Biochemist: How does a nanobody grip a surface where hydrophobic side chains lie beside an exposed backbone, an amide and a carboxylate? That is the problem at this site on a thioesterase from an Anaerolineales bacterium.

The target sequence is: MQRDDFSFWHRYQLNLHEVGGDGSLHDFHAVQLANAALSHFLRAHDCQLARLGTPPYFRTRWVTVELNPPAPFDSWLEFGVRVAGINEARVHFEVVAYRPDVVEPVLICQLEWEQVDRAGRPAPLTAAQIANLTGRAT

The starting nanobody is: DVQLVESGGGLVQPGGSLRLSCAASESIVSDNDMAWYRQGPGEQRELVAVIFINGSLVYADSVKGRFTISRDNAKNMVYLLMSNLRPEDTAVYYCNRLIPGPWGQGTQVTVSS

Backbone model:
């Protein structure tokens, strides 16, 4: 996993409550920050996935998180977001976070979402949805 | 590293048919979801058709019922059969992985009388 694998970036400055006493990023905040970065990615790609009461909806199927060297309080993190795969109704996102000028990521998050209809049944992604997810940010 | 070579384009009259081929330099076709894209003059490249590893298909609304994507994993080939062609189908056609790698030169399709 290298920085050159990503074309979309989002910067975020850590807050005191997001790190532990040893300066490491808390696991539940890591997931929150990854989802926030993903939300910025989706907006930049014209993916309106967060409209309440309006299908199609997405649900999380699974999330994995790897946390690496401590991220000091008040650090800036650079979040890279990309689509790693699509399969019918499912989309796999990779979200990584780096400290500026540091090669090793402090956070690697993998997420799989599934599009569903109002009845909760899997709903395949349309060509337009796929094009937005895999295209350039606007 | 991976090379994709599109072919089969040409000049065709409205209502005509054409078959595009995409040859990959490695076993990319069997290992990836594959897609055809097109780019008209002064336009952005748009997704036309997708064939997933599991065989599922997706088409842009503008080509549903007229275009058919297929593949031959043994030959590492992807095809686009285009039927009932219209002037608005005029574009350079490209194949790629669904999550695109480097682009080939494409193949020109021109639909004109």
């Amino acid at each position: 996993m290298q920085r050159d694998d990503f074309s979309f970036w989002h910067r975020y400055q850590l807050n005191l409550h997001e790190v532990g006493g040893d300066g490491s990023l808390h696991d539940f905040h890591a997931v929150q920050l990854a989802n926030a970065a993903l939300s910025h990615f989706l907006r930049a790609h014209d993916c309106q996935l967060a409209r309440l009461g309006t299908p199609p909806y997405f649900r999380t199927r699974w999330v994995t998180v790897e946390l690496n060297p401590p991220a000091p309080f008040d650090s800036w993190l650079e979040f890279g977001v990309r689509v790693a795969g699509i399969n019918e109704a499912r989309v796999h996102f990779e979200v990584v976070a780096y400290r500026p000028d540091v090669v090793e990521p402090v956070l690697i998050c993998q997420l799989e979402w599934e599009q569903v209809d109002r009845a909760g049944r899997p709903a395949p992604l349309t060509a337009a949805q796929i094009a937005n997810l895999t295209g350039r940010a606007t | 590293d991976v090379q994709l070579v599109e072919s089969g384009g040409g000049l065709v009259q409205p209502g005509g048919s054409l078959r595009l081929s995409c040859a990959a330099s490695e076993s990319i076709v069997s290992d990836n979801d594959m897609a055809w894209y097109r780019q008209g003059p002064g336009e952005q490249r748009e997704l036309v058709a997708v064939i997933f590893i599991n065989g599922s298909l997706v088409y842009a609304d503008s080509v549903k019922g007229r275009f058919t994507i297929s593949r031959d994993n043994a030959k590492n080939m992807v095809y686009l059969l285009m039927s009932n062609l219209r002037p608005e189908d005029t574009a350079v056609y490209y194949c790629n992985r669904l999550i695109p790698g480097p682009w080939g030169q494409g193949t020109q399709v021109t639909v004109s009388s």

Structural biologist: Every structure and binding effect here is computed, and none is measured. Numbering runs sequentially along each chain, with no antibody scheme.

The target offers a strand from V83 to N87, the loop residue E88, and a helix bearing A127, I130, A131 and T134. The binder's L47, V58 and L98 rest against the helix, F52 and I99 meet the strand, and N54 and S56 hydrogen-bond to E88. This design is the baseline until a candidate beats it.

Biochemist: Is F52S, in CDR2, predicted to be the better binder?

Structural biologist: No, it is predicted to be worse. F52 lies against the target's I86, and with serine the binder has no reliable placement. A small polar group probably leaves that isoleucine uncovered.

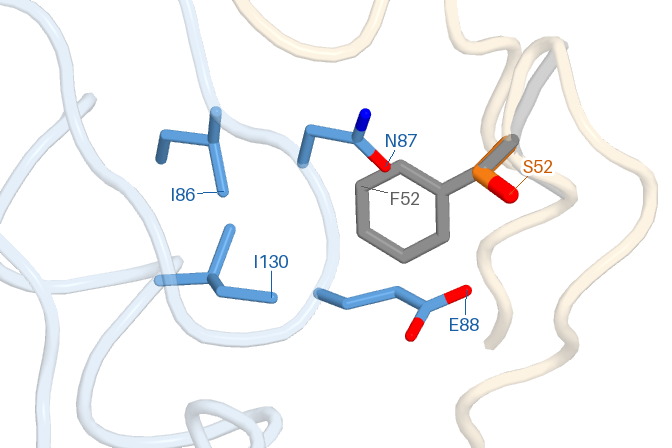
F52S overlaid on the baseline pose near target I86, N87, E88 and I130, with the old side chain gray, the new one orange and target residues blue. The close-ups each come from a single predicted structure, whose polar contacts are dashed; a bond that most other predictions lack is treated as absent in the text.

Biochemist: How would F52L change the interaction?

Structural biologist: It is expected to weaken it. Leucine is still hydrophobic, but the pose becomes uncertain, suggesting that the target's I86 prefers a broad, flat ring.

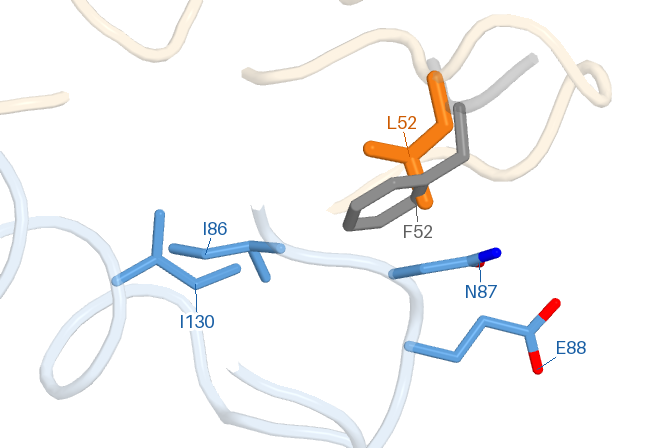
F52L beside target I86, N87, E88 and I130.

Biochemist: Would V58Y, also in CDR2, be stronger or weaker?

Structural biologist: Weaker, by prediction. Valine touches A127 on the target helix, whereas tyrosine gives no dependable arrangement. The ring may be too large for such a close approach.

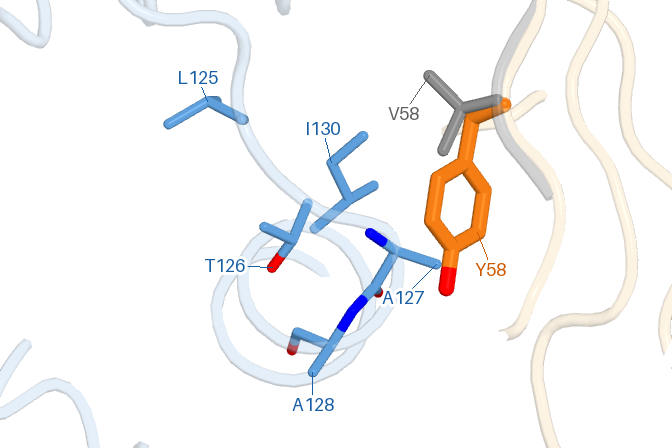
V58Y overlaid on the baseline pose near target L125 to A128 and I130.

Biochemist: Should D33L, in CDR1, bind worse than the baseline?

Structural biologist: Yes, it is predicted to. Aspartate only grazes the target's I86. Leucine might seem a natural partner for isoleucine, yet no clear binding mode emerges.

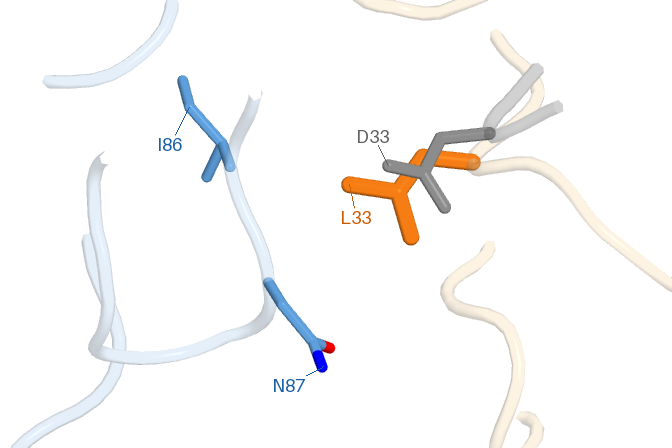
D33L beside target I86 and N87.

Biochemist: Is L98T, in CDR3, better, worse or the same?

Structural biologist: Worse, as modelled. L98 leans on the target's I130, and the threonine variant cannot be placed with confidence. Shorter and more polar, threonine probably covers I130 poorly.

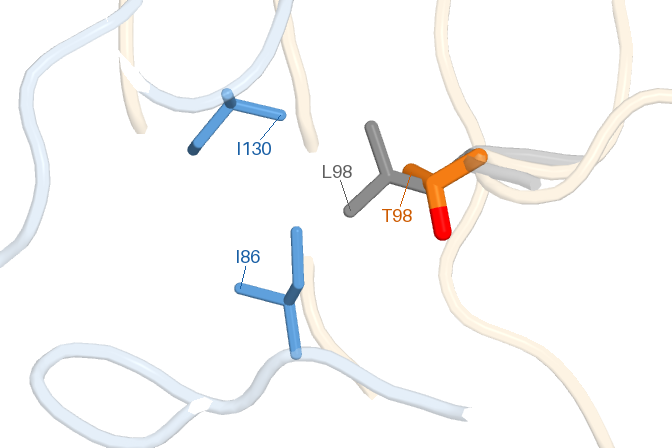
L98T overlaid on the baseline pose near target I86 and I130.

Biochemist: Does L98M improve recognition?

Structural biologist: No, predicted recognition worsens. Methionine has the reach and hydrophobicity for the target's I130, but the pose is unresolved. Leucine's branched shape may matter too.

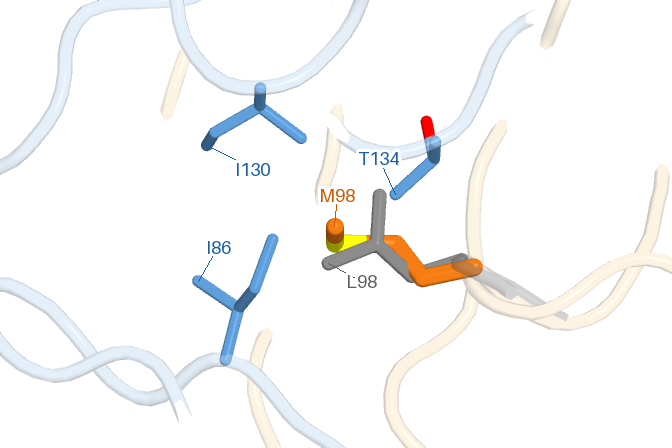
L98M overlaid on the baseline pose near target I86, I130 and T134.

Biochemist: Is D33M predicted to bind better?

Structural biologist: No, worse. The faint contact with the target's I86 gives way to an uncertain complex, as with leucine. Hydrophobic bulk does not seem to suit this position.

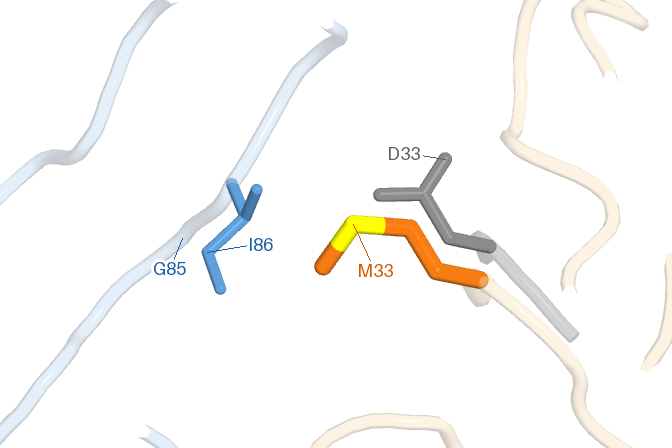
D33M beside target G85 and I86.

Biochemist: What would Y59W, in CDR2, do to the interaction?

Structural biologist: It is predicted to weaken it. Tyrosine merely brushes the target's A127, and tryptophan yields no trustworthy pose. So marginal a contact does not explain the loss.

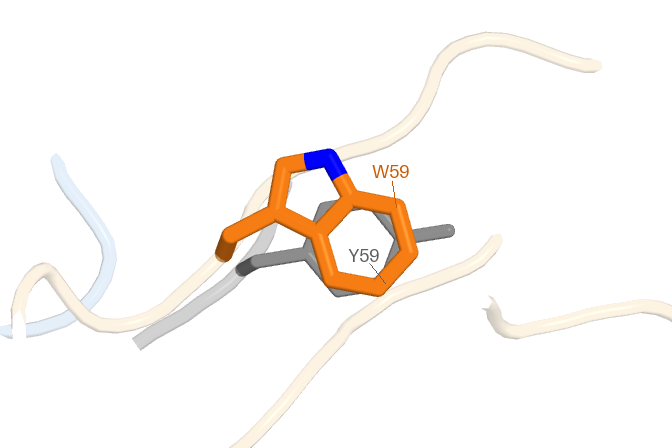
Y59W, with no target residue close enough to be drawn.

Biochemist: Would F52T be a stronger or a weaker candidate?

Structural biologist: Weaker, the prediction suggests. The ring against the target's I86 is gone and the docking is ambiguous. Serine, leucine and threonine together point to a need for aromatic surface.

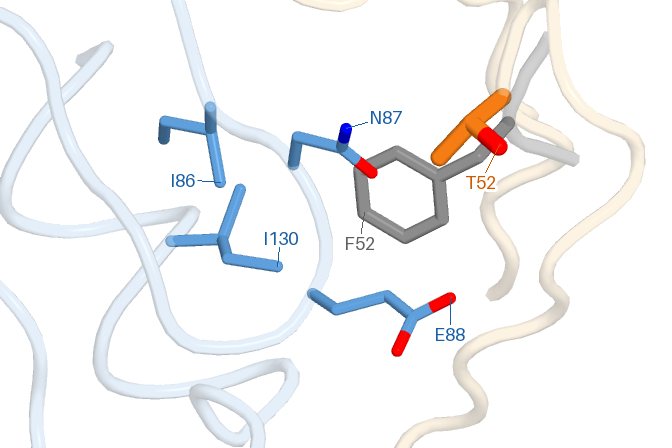
F52T beside target I86, N87, E88 and I130.

Biochemist: Should I99V, in CDR3, fall below the baseline?

Structural biologist: Yes, it is expected to bind worse. I99 sits against the target's V83 and A84, while the valine variant has no settled position. Losing a single carbon may leave it short of the strand.

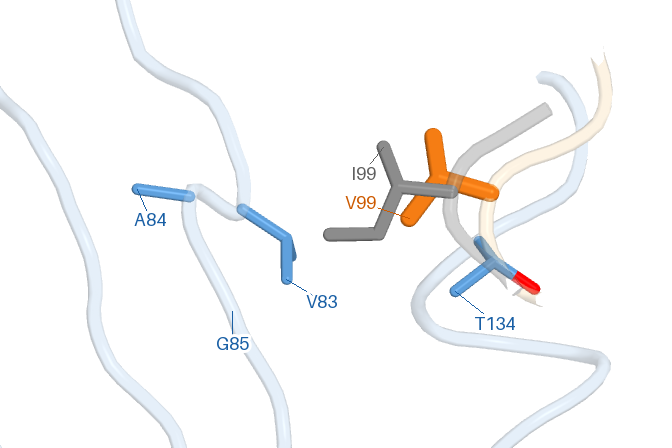
I99V beside target V83, A84, G85 and T134.

Biochemist: Is F52W/I99E better, worse or the same?

Structural biologist: Worse, as computed. The original residues meet the target's I86, V83 and A84, but the new pair gives no credible pose. A carboxylate against that nonpolar stretch could be costly, though neither mutation can be blamed separately.

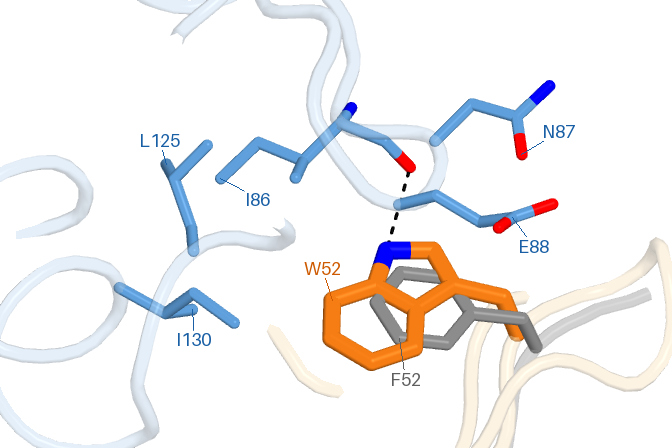
F52W beside target I86, N87, E88, L125 and I130.

Biochemist: Does V58T improve recognition?

Structural biologist: No, it worsens in the prediction, and the placement is doubtful. Threonine keeps valine's shape but swaps a methyl for a hydroxyl. Taken with tyrosine, this suggests the target's A127 prefers a compact, nonpolar neighbor.

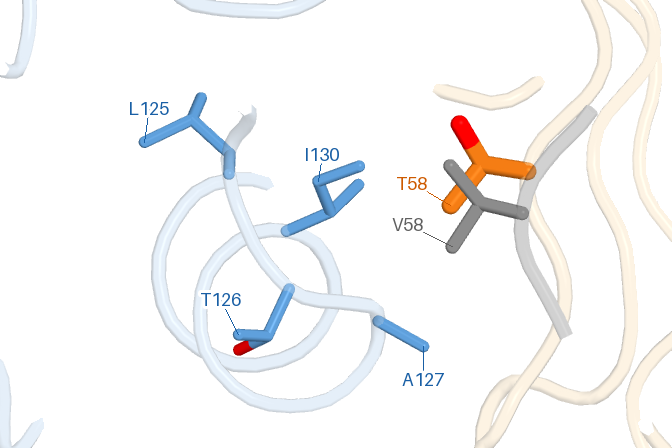
V58T beside target L125, T126, A127 and I130.

Biochemist: Is L98Y predicted to be the better binder?

Structural biologist: No, worse. Replacing the leucine against the target's I130 again leaves the complex poorly defined. Smaller, more flexible and larger residues all fare worse, which implies a shape-specific fit.

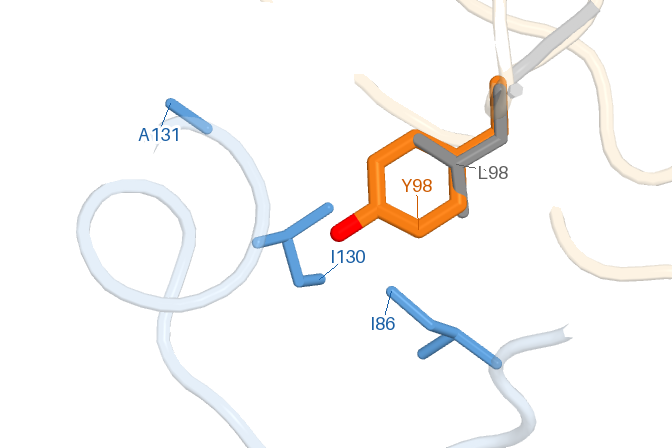
L98Y overlaid on the baseline pose near target I86, I130 and A131.

Biochemist: How would D33N change the interaction?

Structural biologist: It is predicted to strengthen it greatly. Where aspartate hardly reaches the target's I86, asparagine hydrogen-bonds to that residue's backbone. The binder's F52 also gains contact with E88, and I99 with I86.

An amide can both donate and accept hydrogen bonds, whereas a carboxylate only accepts, and leucine and methionine offer no comparable group. That plausibly lets N33 hold the strand and seat its neighbors. D33N joins the baseline.

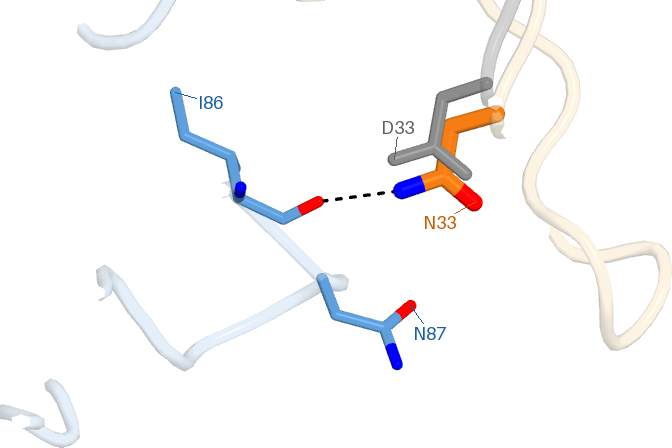
D33N beside target I86 and N87.

Biochemist: Would F52W/P100G be stronger or weaker than this baseline?

Structural biologist: Stronger, by prediction. F52 now touches the target's I86, N87 and E88. Tryptophan keeps those contacts and reaches I130, bridging strand and helix, although the binder's S56 loses its hydrogen bond to E88. Position 100, in CDR3, makes no steady contact as proline or glycine.

The larger ring may help, or glycine may relax the loop, and the pair does not separate these effects. Tryptophan's earlier poor showing came alongside D33 and E99, so context seems to matter. Both mutations carry forward.

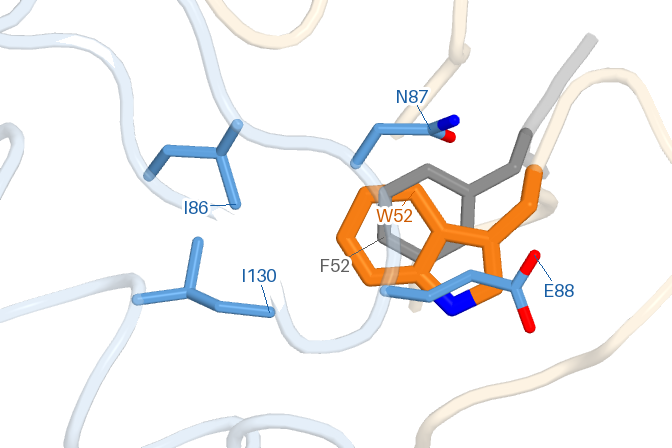
F52W beside target I86, N87, E88 and I130.

Biochemist: Should N54S, in CDR2, bind worse than the baseline?

Structural biologist: No, it is expected to bind better. Asparagine and serine both hydrogen-bond to the target's E88, so the contacts do not explain the gain. A short hydroxyl may simply meet the carboxylate at a better angle. N54S is kept.

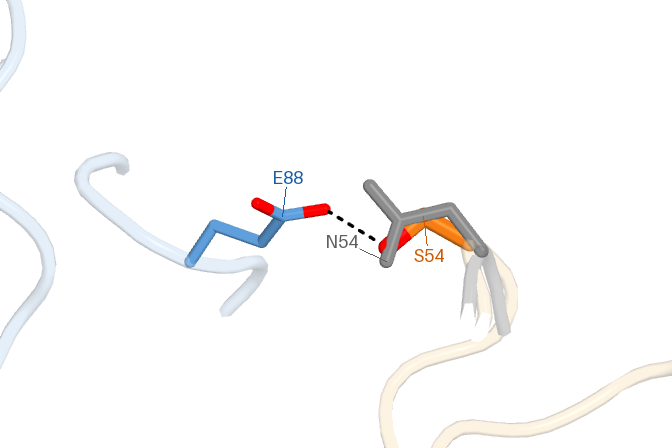
N54S beside target E88.

Biochemist: Is N33E/I99L better, worse or the same?

Structural biologist: About the same, as computed. In the baseline, N33 hydrogen-bonds to the target's N87 and the I86 backbone, while glutamate keeps only the N87 bond. Leucine at 99 retains V83, G85 and I86 but trades A84 for T134. The binder's L47 also picks up A131, and V58 picks up I130.

The added packing may offset the lost hydrogen bond, though neither mutation is isolated. In this setting, position 33 apparently tolerates a negative charge. The baseline stays unchanged.

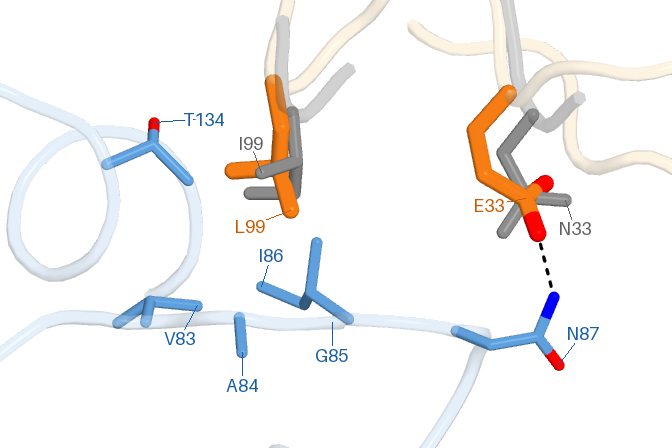
N33E and I99L beside target V83 to N87 and T134.

Biochemist: Which design is best overall?

Structural biologist: D33N/F52W/N54S/P100G. It is predicted to bind far better than the start, with a confidently modelled interface.

Its sequence is: DVQLVESGGGLVQPGGSLRLSCAASESIVSDNNMAWYRQGPGEQRELVAVIWISGSLVYADSVKGRFTISRDNAKNMVYLLMSNLRPEDTAVYYCNRLIGGPWGQGTQVTVSS

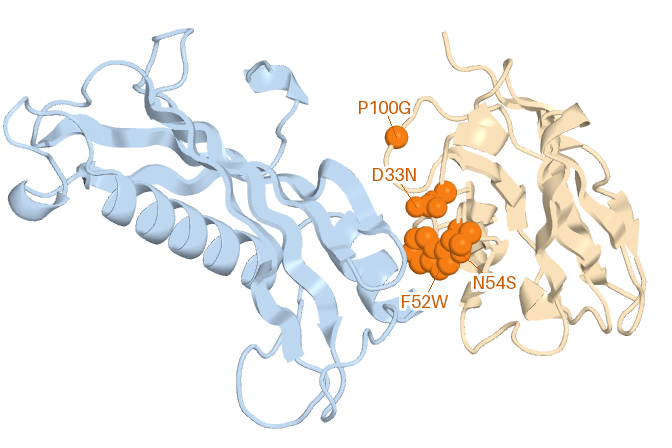
The final complex, with the target pale blue, the binder pale orange and side chains that differ from the start as orange spheres.

Biochemist: What does this target want from a binder?

Structural biologist: The predictions favor close hydrophobic packing with well-placed hydrogen bonds alongside. Binder position 33 does best as a polar residue that reaches the target strand, with asparagine engaging N87 and the I86 backbone. Position 52 favors an aromatic ring over I86, and tryptophan, accompanied by G100, extends to I130. Serine at 54 suits the target's E88.

The remaining contacts are aliphatic. The binder's L47, in the framework, covers A127 and I130, V58 meets A127, and L98 touches I86 and I130. I99 lies along V83 to I86, where leucine is tolerated in combination with E33.

The predictions argue against leucine or methionine at 33, smaller nonaromatic residues at 52, bulk or a hydroxyl at 58, and tryptophan at 59. They also disfavor threonine, methionine or tyrosine at 98, and valine or possibly a charge at 99. Those losses all arise in the starting design, so they may not hold once N33 is in place.